# Designing a minibinder for a cupin domain-containing protein

Our target was a cupin domain-containing protein from an uncultured Microbacterium species.

Target sequence: MRDDAPIAVTQARDRSLDLVPVVDEQIVRGQPRTGFTPVTTALGVEIGVWEMTSGAMTDVETDEVFVVVEGEGTVSVLVDGRPTESFPLAPGVVCRLTAGTTALWEIPHRLRKVYVTAAPPSP

Starting binder: MVKFPGPNFLYRYLDSLVRSGAPEEELREVIRQFIEQNPVKRSPEASFEALIGILEVFKEAAAR

This is the structural model for those sequences.
């Protein structure tokens, strides 16, 4: 993909990602790994691809919108360590994450999403 | 001071700094600030070494 092309495309479903272990503190079950890569920074946001492998983890979210492109799972809101609302994930699901939410991610095989979030600060 | 609510934001922040050529001292300081803001019952030294391992993955990816 040329950065200066008038139209640029990426296939999110098969973009290579470098997966890293979820840190022990986040693991609920199994040994999940996650990875991501930015694809473009446009319109004041970063758009990228993210993947989680089989397992369960918690994370504290930042503001983000995502669409699932492959896989299945569940994301749940945790309050005081307990799931309160749970939402199934499957290709085509669009979800908004609110900053500060503690979320539980439960992925039986793998899940890949395209995410949109604030761009990181520039140096 | 940058606030790190959890590891996902830390990873994006570190990846961006690595791609911008930030010096090693800055990368290490970011990891220390994260650990300070997110204390765990286990050793801070072990947490630091685990995060250094993840940082090395980001450095290798950026070099490609």
């Amino acid at each position: 993909m040329r950065d200066d092309a008038p139209i640029a495309v990426t296939q999110a479903r098969d973009r290579s990602l470098d997966l890293v272990p979820v840190v022990d503190e986040q693991i609920v079950r199994g040994q999940p790994r996650t990875g991501f890569t930015p694809v473009t920074t446009a319109l004041g946001v970063e758009i990228g691809v993210w993947e989680m492998t089989s397992g369960a983890m918690t994370d504290v979210e930042t503001d983000e919108v995502f669409v699932v492109v492959e896989g299945e799972g569940t994301v749940s809101v945790l309050v005081d360590g307990r799931p309160t609302e749970s939402f199934p994930l499957a290709p085509g699901v669009v979800c908004r994450l609110t900053a500060g939410t503690t979320a539980l991610w439960e992925i039986p095989h793998r899940l890949r999403k395209v995410y949109v979030t604030a761009a990181p600060p520039s140096p | 001071m940058v606030k790190f609510p959890g590891p996902n934001f830390l990873y994006r922040y570190l990846d961006s700094l690595v791609r911008s050529g930030a010096p090693e001292e800055e990368l290490r300081e970011v990891i220390r600030q994260f650990i300070e803001q997110n204390p765990v019952k286990r050793s801070p030294e072990a947490s630091f070494e685990a995060l250094i391992g993840i940082l090395e993955v980001f450095k290798e990816a950026a070099a490609r």

None of these binders was made or tested, so every structure and binding effect is a computed prediction.

## Helix 3 and the target-facing side of helix 1

We began with I52E, in the binder's third helix, where Ile52 had no steady contact with the target. With this mutation applied, predicted binding stayed about the same. Glu52 found no partner either, which probably explains the tolerance, although binder Arg42 gained a salt bridge to target Glu25. The starting sequence remained the working design.

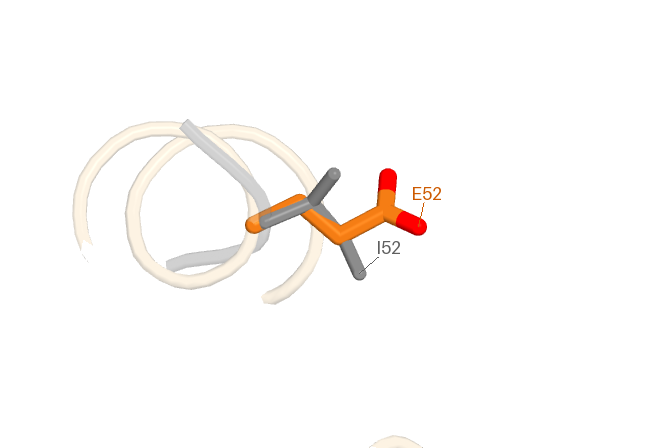
I52E, with no target residue near enough to draw; close-ups show old side chains in gray, new ones in orange and target residues in blue. These views use one predicted model apiece and draw its polar contacts as dashes; some don't hold up in repeat predictions, and the text doesn't count them.

Next came S16E+R19I, in helix 1. Ser16 rested against target Pro120, while Arg19 had no lasting partner. Together the mutations compromised predicted affinity, and the binder could not be placed reliably. A glutamate may have fitted poorly beside the proline, but either change could have been responsible.

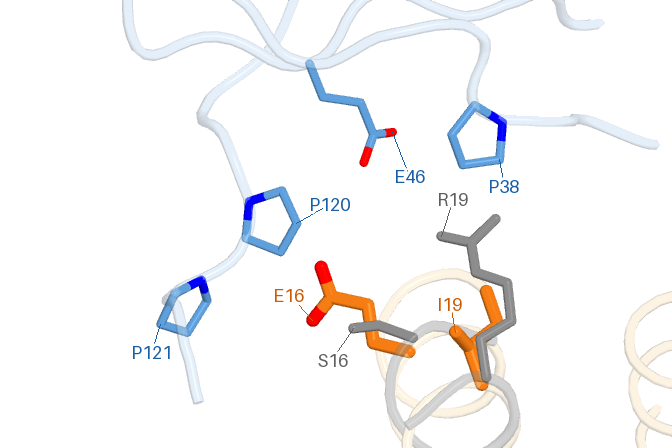
S16E+R19I, with target Pro38, Glu46, Pro120 and Pro121.

R12E reversed a charge in helix 1, where Arg12 lay against target Phe36, Tyr115 and Thr117 and hydrogen-bonded to that threonine. Incorporating it reduced modelled affinity and left no dependable bound structure. Target Glu46 and Glu64 were nearby and plausibly repelled another acid.

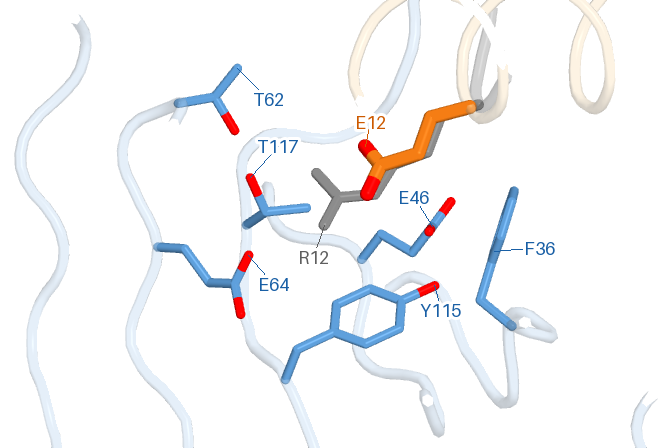
R12E among target Phe36, Glu46, Glu64, Tyr115 and Thr117.

P7E+D15W changed two helix 1 residues: Pro7, which touched target Gln26, and Asp15, which touched target Phe36. The variant's predicted affinity was lower than the working design's. Its placement was too uncertain to interpret, and we could not assign the loss to either mutation.

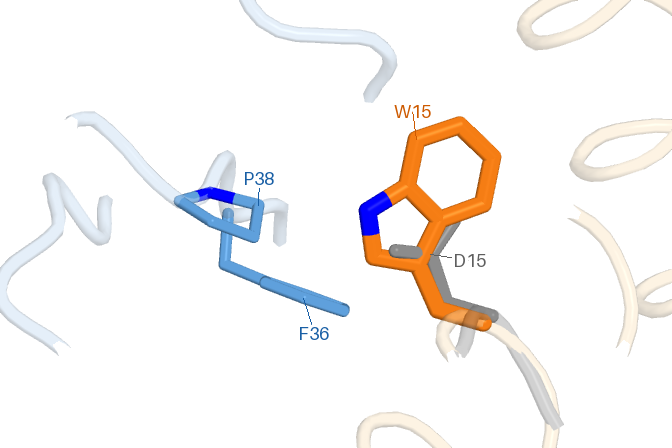
D15W beside target Phe36 and Pro38, with the variant laid onto the earlier design's pose.

What about D15S alone, trimming that aspartate beside target Phe36? Computed binding persisted essentially unchanged, and the mutation was not kept. Ser15 still met the ring, suggesting that this contact did not need a negative charge.

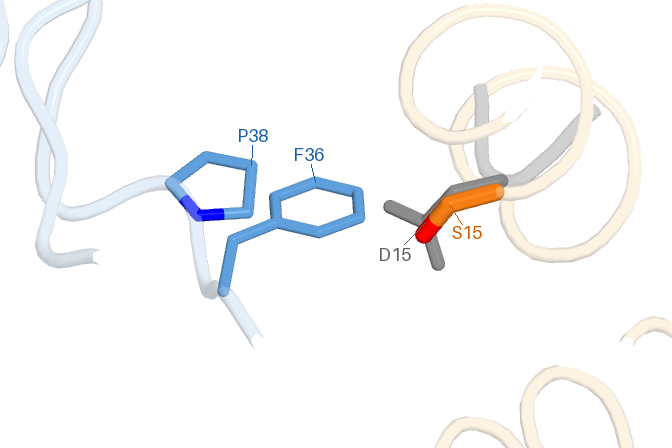
D15S beside target Phe36 and Pro38.

R12Y put an aromatic ring where the arginine met target Phe36, Tyr115 and Thr117. Introduced into the binder, it gave poorer predicted affinity, with no trustworthy docked arrangement. Even among aromatic neighbours, tyrosine apparently could not replace arginine's charge or flexible reach.

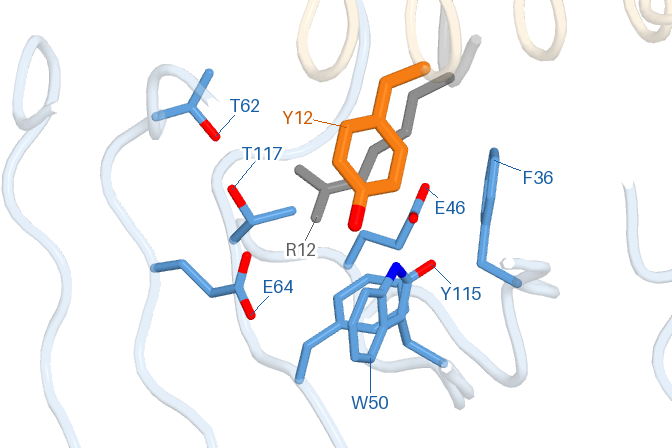
R12Y among target Phe36, Glu46, Trp50, Tyr115 and Thr117.

L51A shortened a helix 3 leucine that only grazed target Val23. This reduced predicted affinity, and the binding geometry became uncertain. So faint a contact hardly explained the loss; perhaps the leucine also supported the binder's own fold.

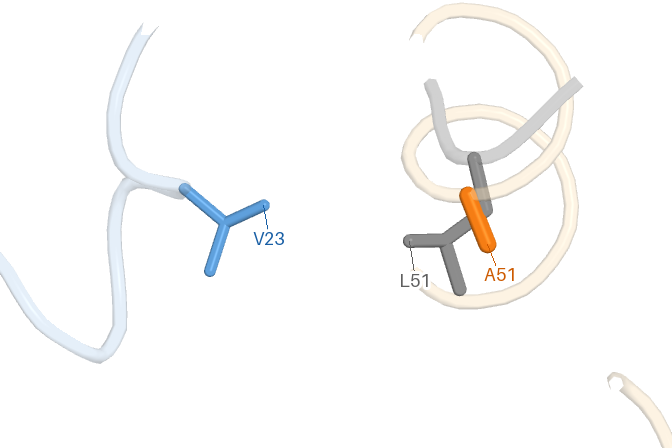
L51A near target Val23.

## Around target Glu25 and Phe36

Still on the starting sequence, we came to E36A+S47R. Glu36, in helix 2, had no steady target contact, and Ser47, in helix 3, just brushed target Glu25. Predicted affinity was far higher, and this variant became the working design.

Ala36 remained out of contact, but Arg47 formed a salt bridge with target Glu25, as did binder Arg42. A long, positive side chain reaching an acid was the likeliest explanation, though neither mutation was tried alone.

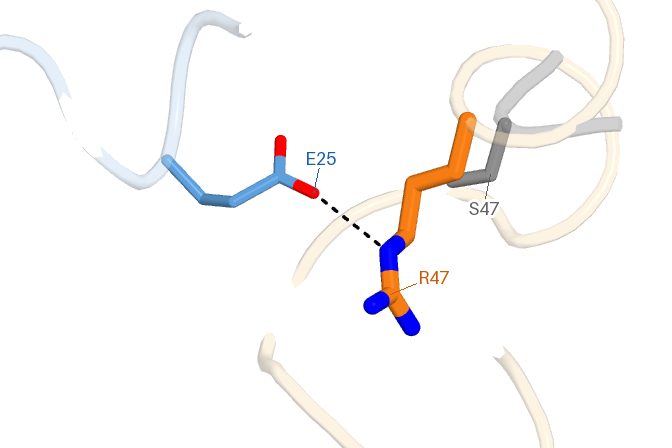
S47R beside target Glu25.

D15F returned to the helix 1 aspartate lying against target Phe36. When it was applied, modelled binding strengthened, and the mutation was carried forward. Phe15 touched both Phe36 and Pro38 of the target, and binder Tyr11 also settled against Phe36. A phenyl ring probably covered this nonpolar patch better than aspartate or serine could.

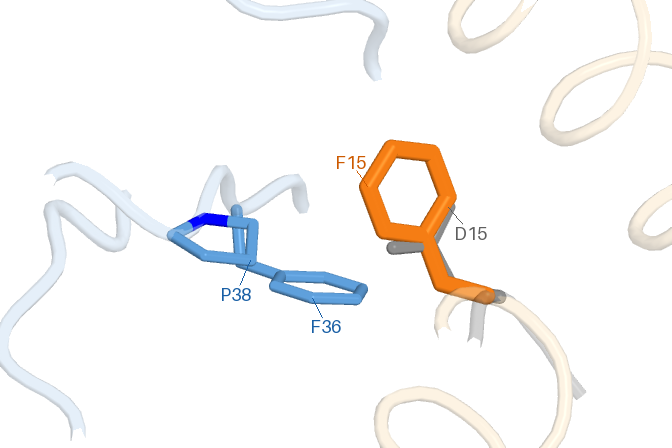
D15F with target Phe36 and Pro38.

In F9D+A61Y, helix 1 gave up a phenylalanine resting on target Pro121, and helix 3 an alanine that skimmed target Asp18. Predicted affinity was roughly conserved, so the working design stood.

Asp9 scarcely reached target Thr62. Tyr61 met target Leu17, Asp18 and Thr37 and hydrogen-bonded to the backbone of target Ser16. Binder Asn8 also gained a hydrogen bond to target Asp59, and binder Val57 a contact with target Asp18. These gains may have offset the loss of the Phe9 ring.

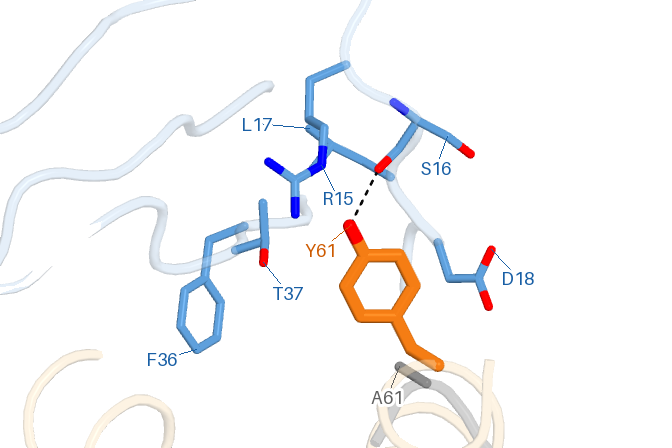
A61Y with target Ser16, Leu17, Asp18 and Thr37.

R42Q neutralized a binder loop arginine that lay against target Asp24 and Glu25 and formed salt bridges with both. Incorporating it cut predicted affinity sharply. Gln42 made only glancing contact with the two acids, suggesting that a polar side chain was no substitute for a longer, charged one.

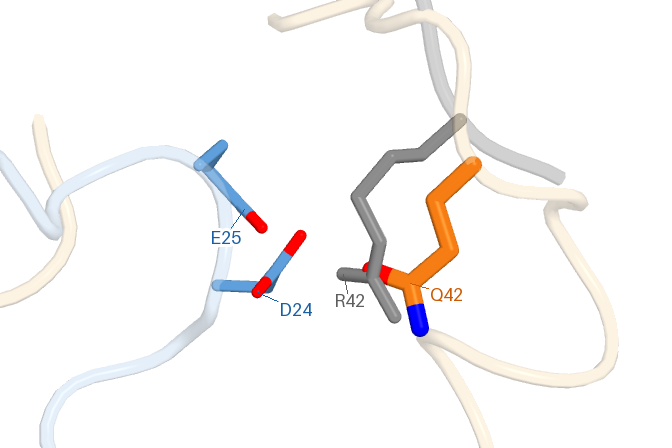
R42Q beside target Asp24 and Glu25.

Then came R12M. In this working design, Arg12 touched target Phe36 and Thr117 and hydrogen-bonded to the backbone of target Ala118. The variant's computed affinity was lower. Met12 kept both packing contacts and added target Pro120, but lost the hydrogen bond. Taken with the glutamate and tyrosine trials, this suggested that arginine's charged, hydrogen-bonding tip mattered.

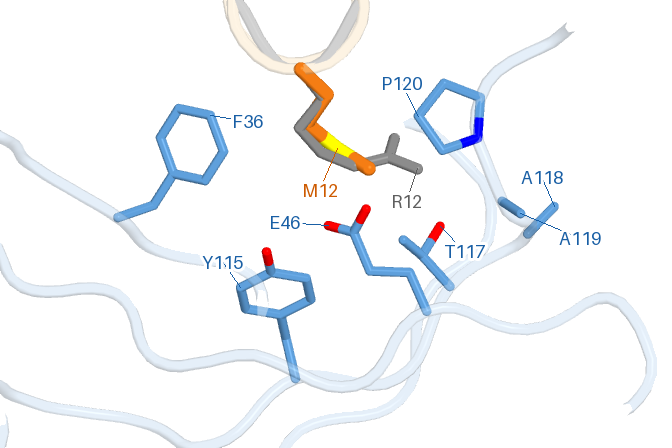
R12M among target Phe36, Glu46, Thr117, Ala118 and Pro120.

## The target surface from Val23 to Gln26

P7F replaced the proline at the start of helix 1, which leaned on target Gln26. With it in place, predicted binding strengthened, and the mutation joined the working design.

Phe7 spread across target Val23, Glu25, Gln26 and Asp59. The backbones of binder Phe7 and Asn8 both hydrogen-bonded to that aspartate, and binder Phe9 reached target Thr62. The benefit may have had two sources, since phenylalanine offers both a larger surface and the backbone NH that proline lacks.

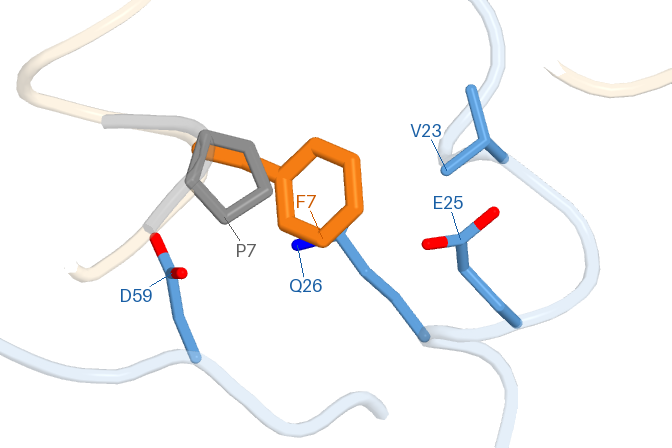
P7F with target Val23, Glu25, Gln26 and Asp59.

R47H altered the helix 3 arginine that lay along target Glu25 and formed a salt bridge with it. Introducing histidine compromised predicted affinity. His47 still touched the glutamate but made no bridge, probably because histidine is shorter and mostly neutral. Binder Arg42 picked up a bridge to Glu25 while losing its packing against target Asp24, and binder Phe7 lost packing against target Glu25 and Asp59.

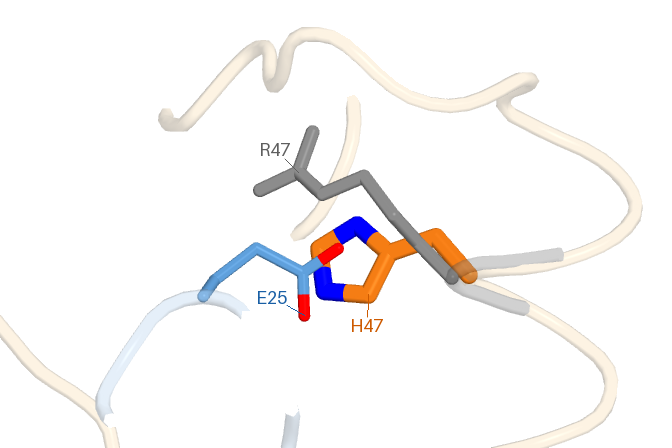
R47H beside target Glu25.

G6L+F7W enlarged two neighbours. The loop residue Gly6 lightly touched target Asp59 and Val60, while Phe7 covered target Val23, Glu25, Gln26 and Asp59. Incorporating the pair greatly reduced modelled affinity.

Leu6 rested on Val60 and Trp7 kept the other partners, but position 7 lost both its packing and its backbone bond to Asp59. Binder Arg12 also came away from target Tyr115. Extra bulk or the loss of glycine's flexibility may have shifted the backbone; the trial could not separate them.

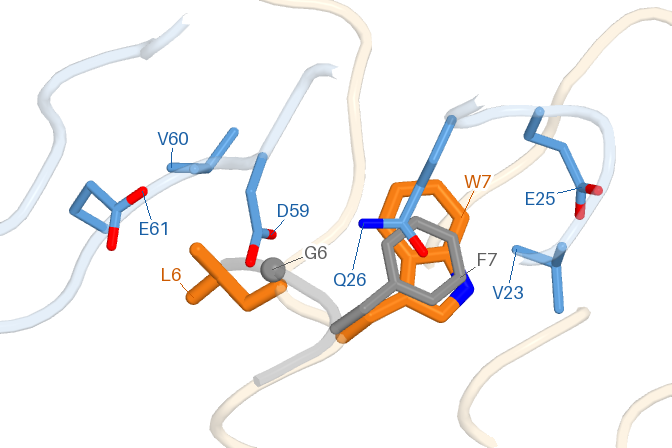
G6L+F7W with target Val23, Glu25, Gln26, Asp59 and Val60.

F7Q offered a polar side chain to the same surface that Phe7 covered. Its predicted affinity was lower than the working design's. Yet Gln7 touched target Val22, Val23 and Gln26, hydrogen-bonded to target Thr34 and the Val23 backbone, and bonded through its own backbone to Gln26 and Asp59.

Binder Asn8 gained contacts with target Trp50 and Asp59, while binder Tyr11 and Arg12 lost target Phe36 and Thr117, respectively. Hydrogen bonds must repay the cost of shedding water, and these probably did not make up for the ring's packing.

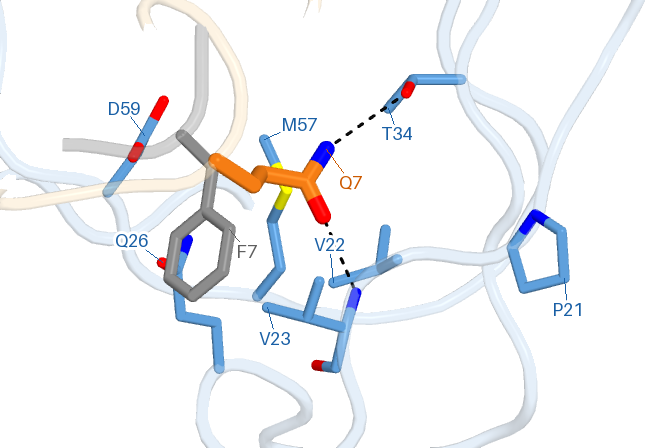
F7Q with target Val22, Val23, Gln26, Thr34 and Asp59.

## Helix 3 and the loop leading into it

L51V revisited the leucine at the edge of target Val23. With valine there, expected binding held about steady, and the working design stayed as it was. Val51 had no stable target contact. Binder Pro5 gained target Thr62, while binder Phe7 and Arg12 lost packing against target Asp59 and Thr117, respectively. Valine may have preserved internal support that alanine could not, although the two were tried in different designs.

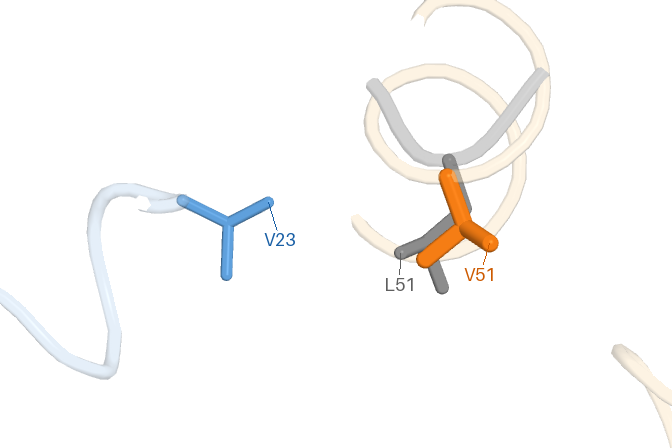
L51V near target Val23.

S16T+I54V made conservative changes to Ser16, against target Pro120, and to Ile54 in helix 3, against target Val20. Predicted affinity was about conserved, and the pair was not adopted. Thr16 only skimmed the proline, while Val54 retained its partner, so these small changes in size seemed tolerable together.

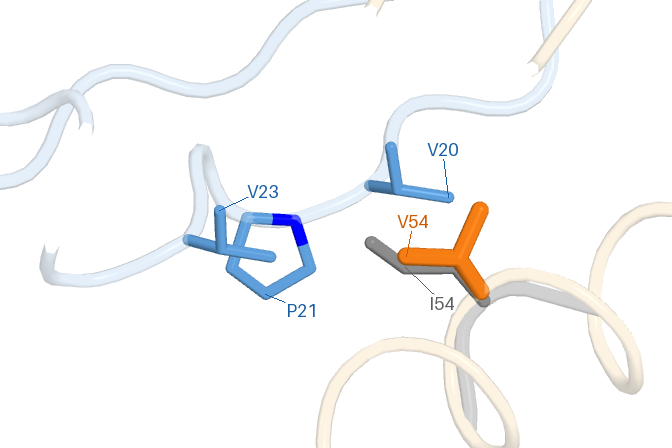
I54V with target Val20, Pro21 and Val23.

R42G removed the loop side chain that now touched target Asp24 and Glu25 and formed a salt bridge with Asp24. Incorporating it reduced predicted affinity. Gly42 held neither acid, and a new contact between binder Pro5 and target Thr62 evidently did not compensate. As with glutamine, the lost charge pairing was the likely cause.

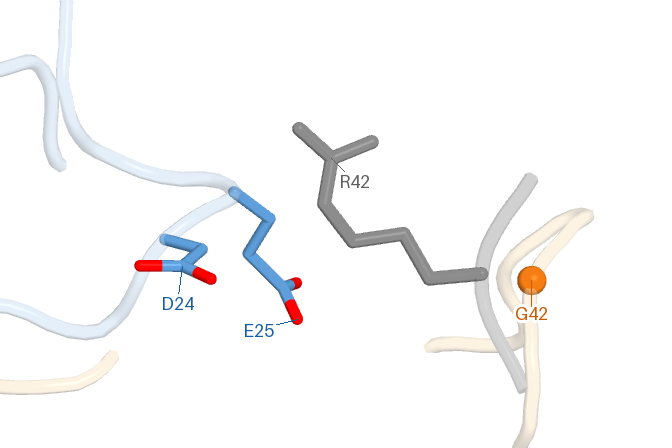
R42G beside target Asp24 and Glu25.

## The interface as a whole

The best design overall carried P7F+D15F+E36A+S47R. It was predicted to bind far better than the starting binder, with a confidently modelled interface.

Its sequence: MVKFPGFNFLYRYLFSLVRSGAPEEELREVIRQFIAQNPVKRSPEARFEALIGILEVFKEAAAR

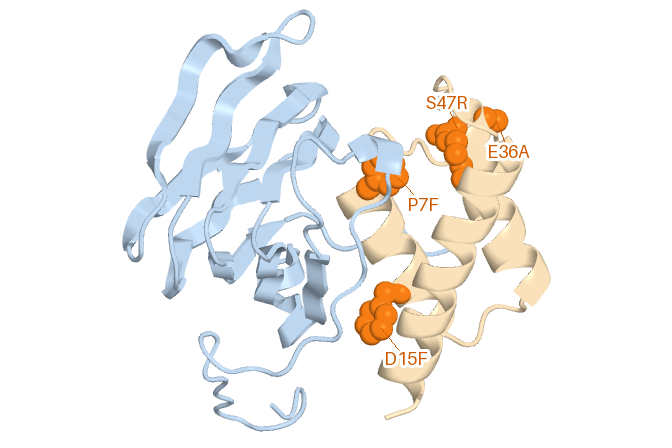
The final complex, with the target in pale blue, the binder in pale orange and the side chains of P7F+D15F+E36A+S47R as orange spheres.

So what did this target want? The predictions favored long, positive side chains facing its acids: binder Arg42 at target Asp24, Arg47 at Glu25, and Arg12 at Glu46. In the final model, Arg12 also lay against target Phe36, Tyr115 and Thr117 and bonded to the Ala118 backbone. Every replacement tried for these arginines lowered predicted affinity.

They also favored phenylalanine at binder position 15, over target Phe36 and Pro38, and at position 7, across target Val23, Glu25 and Gln26 with its backbone bonded to Asp59. Nonpolar helix 3 residues added to the interface, with Ile54 and Val57 on target Val20 and Phe58 on target Phe36.

The predictions argued against shrinking binder Leu51 to alanine, exchanging Phe7 for glutamine, or enlarging positions 6 and 7 together. S16E+R19I and P7E+D15W were likewise disfavored as pairs. Extra hydrogen bonds alone did not ensure a predicted gain; the favored binder combined well-fitted rings with arginines that could reach the target's acids.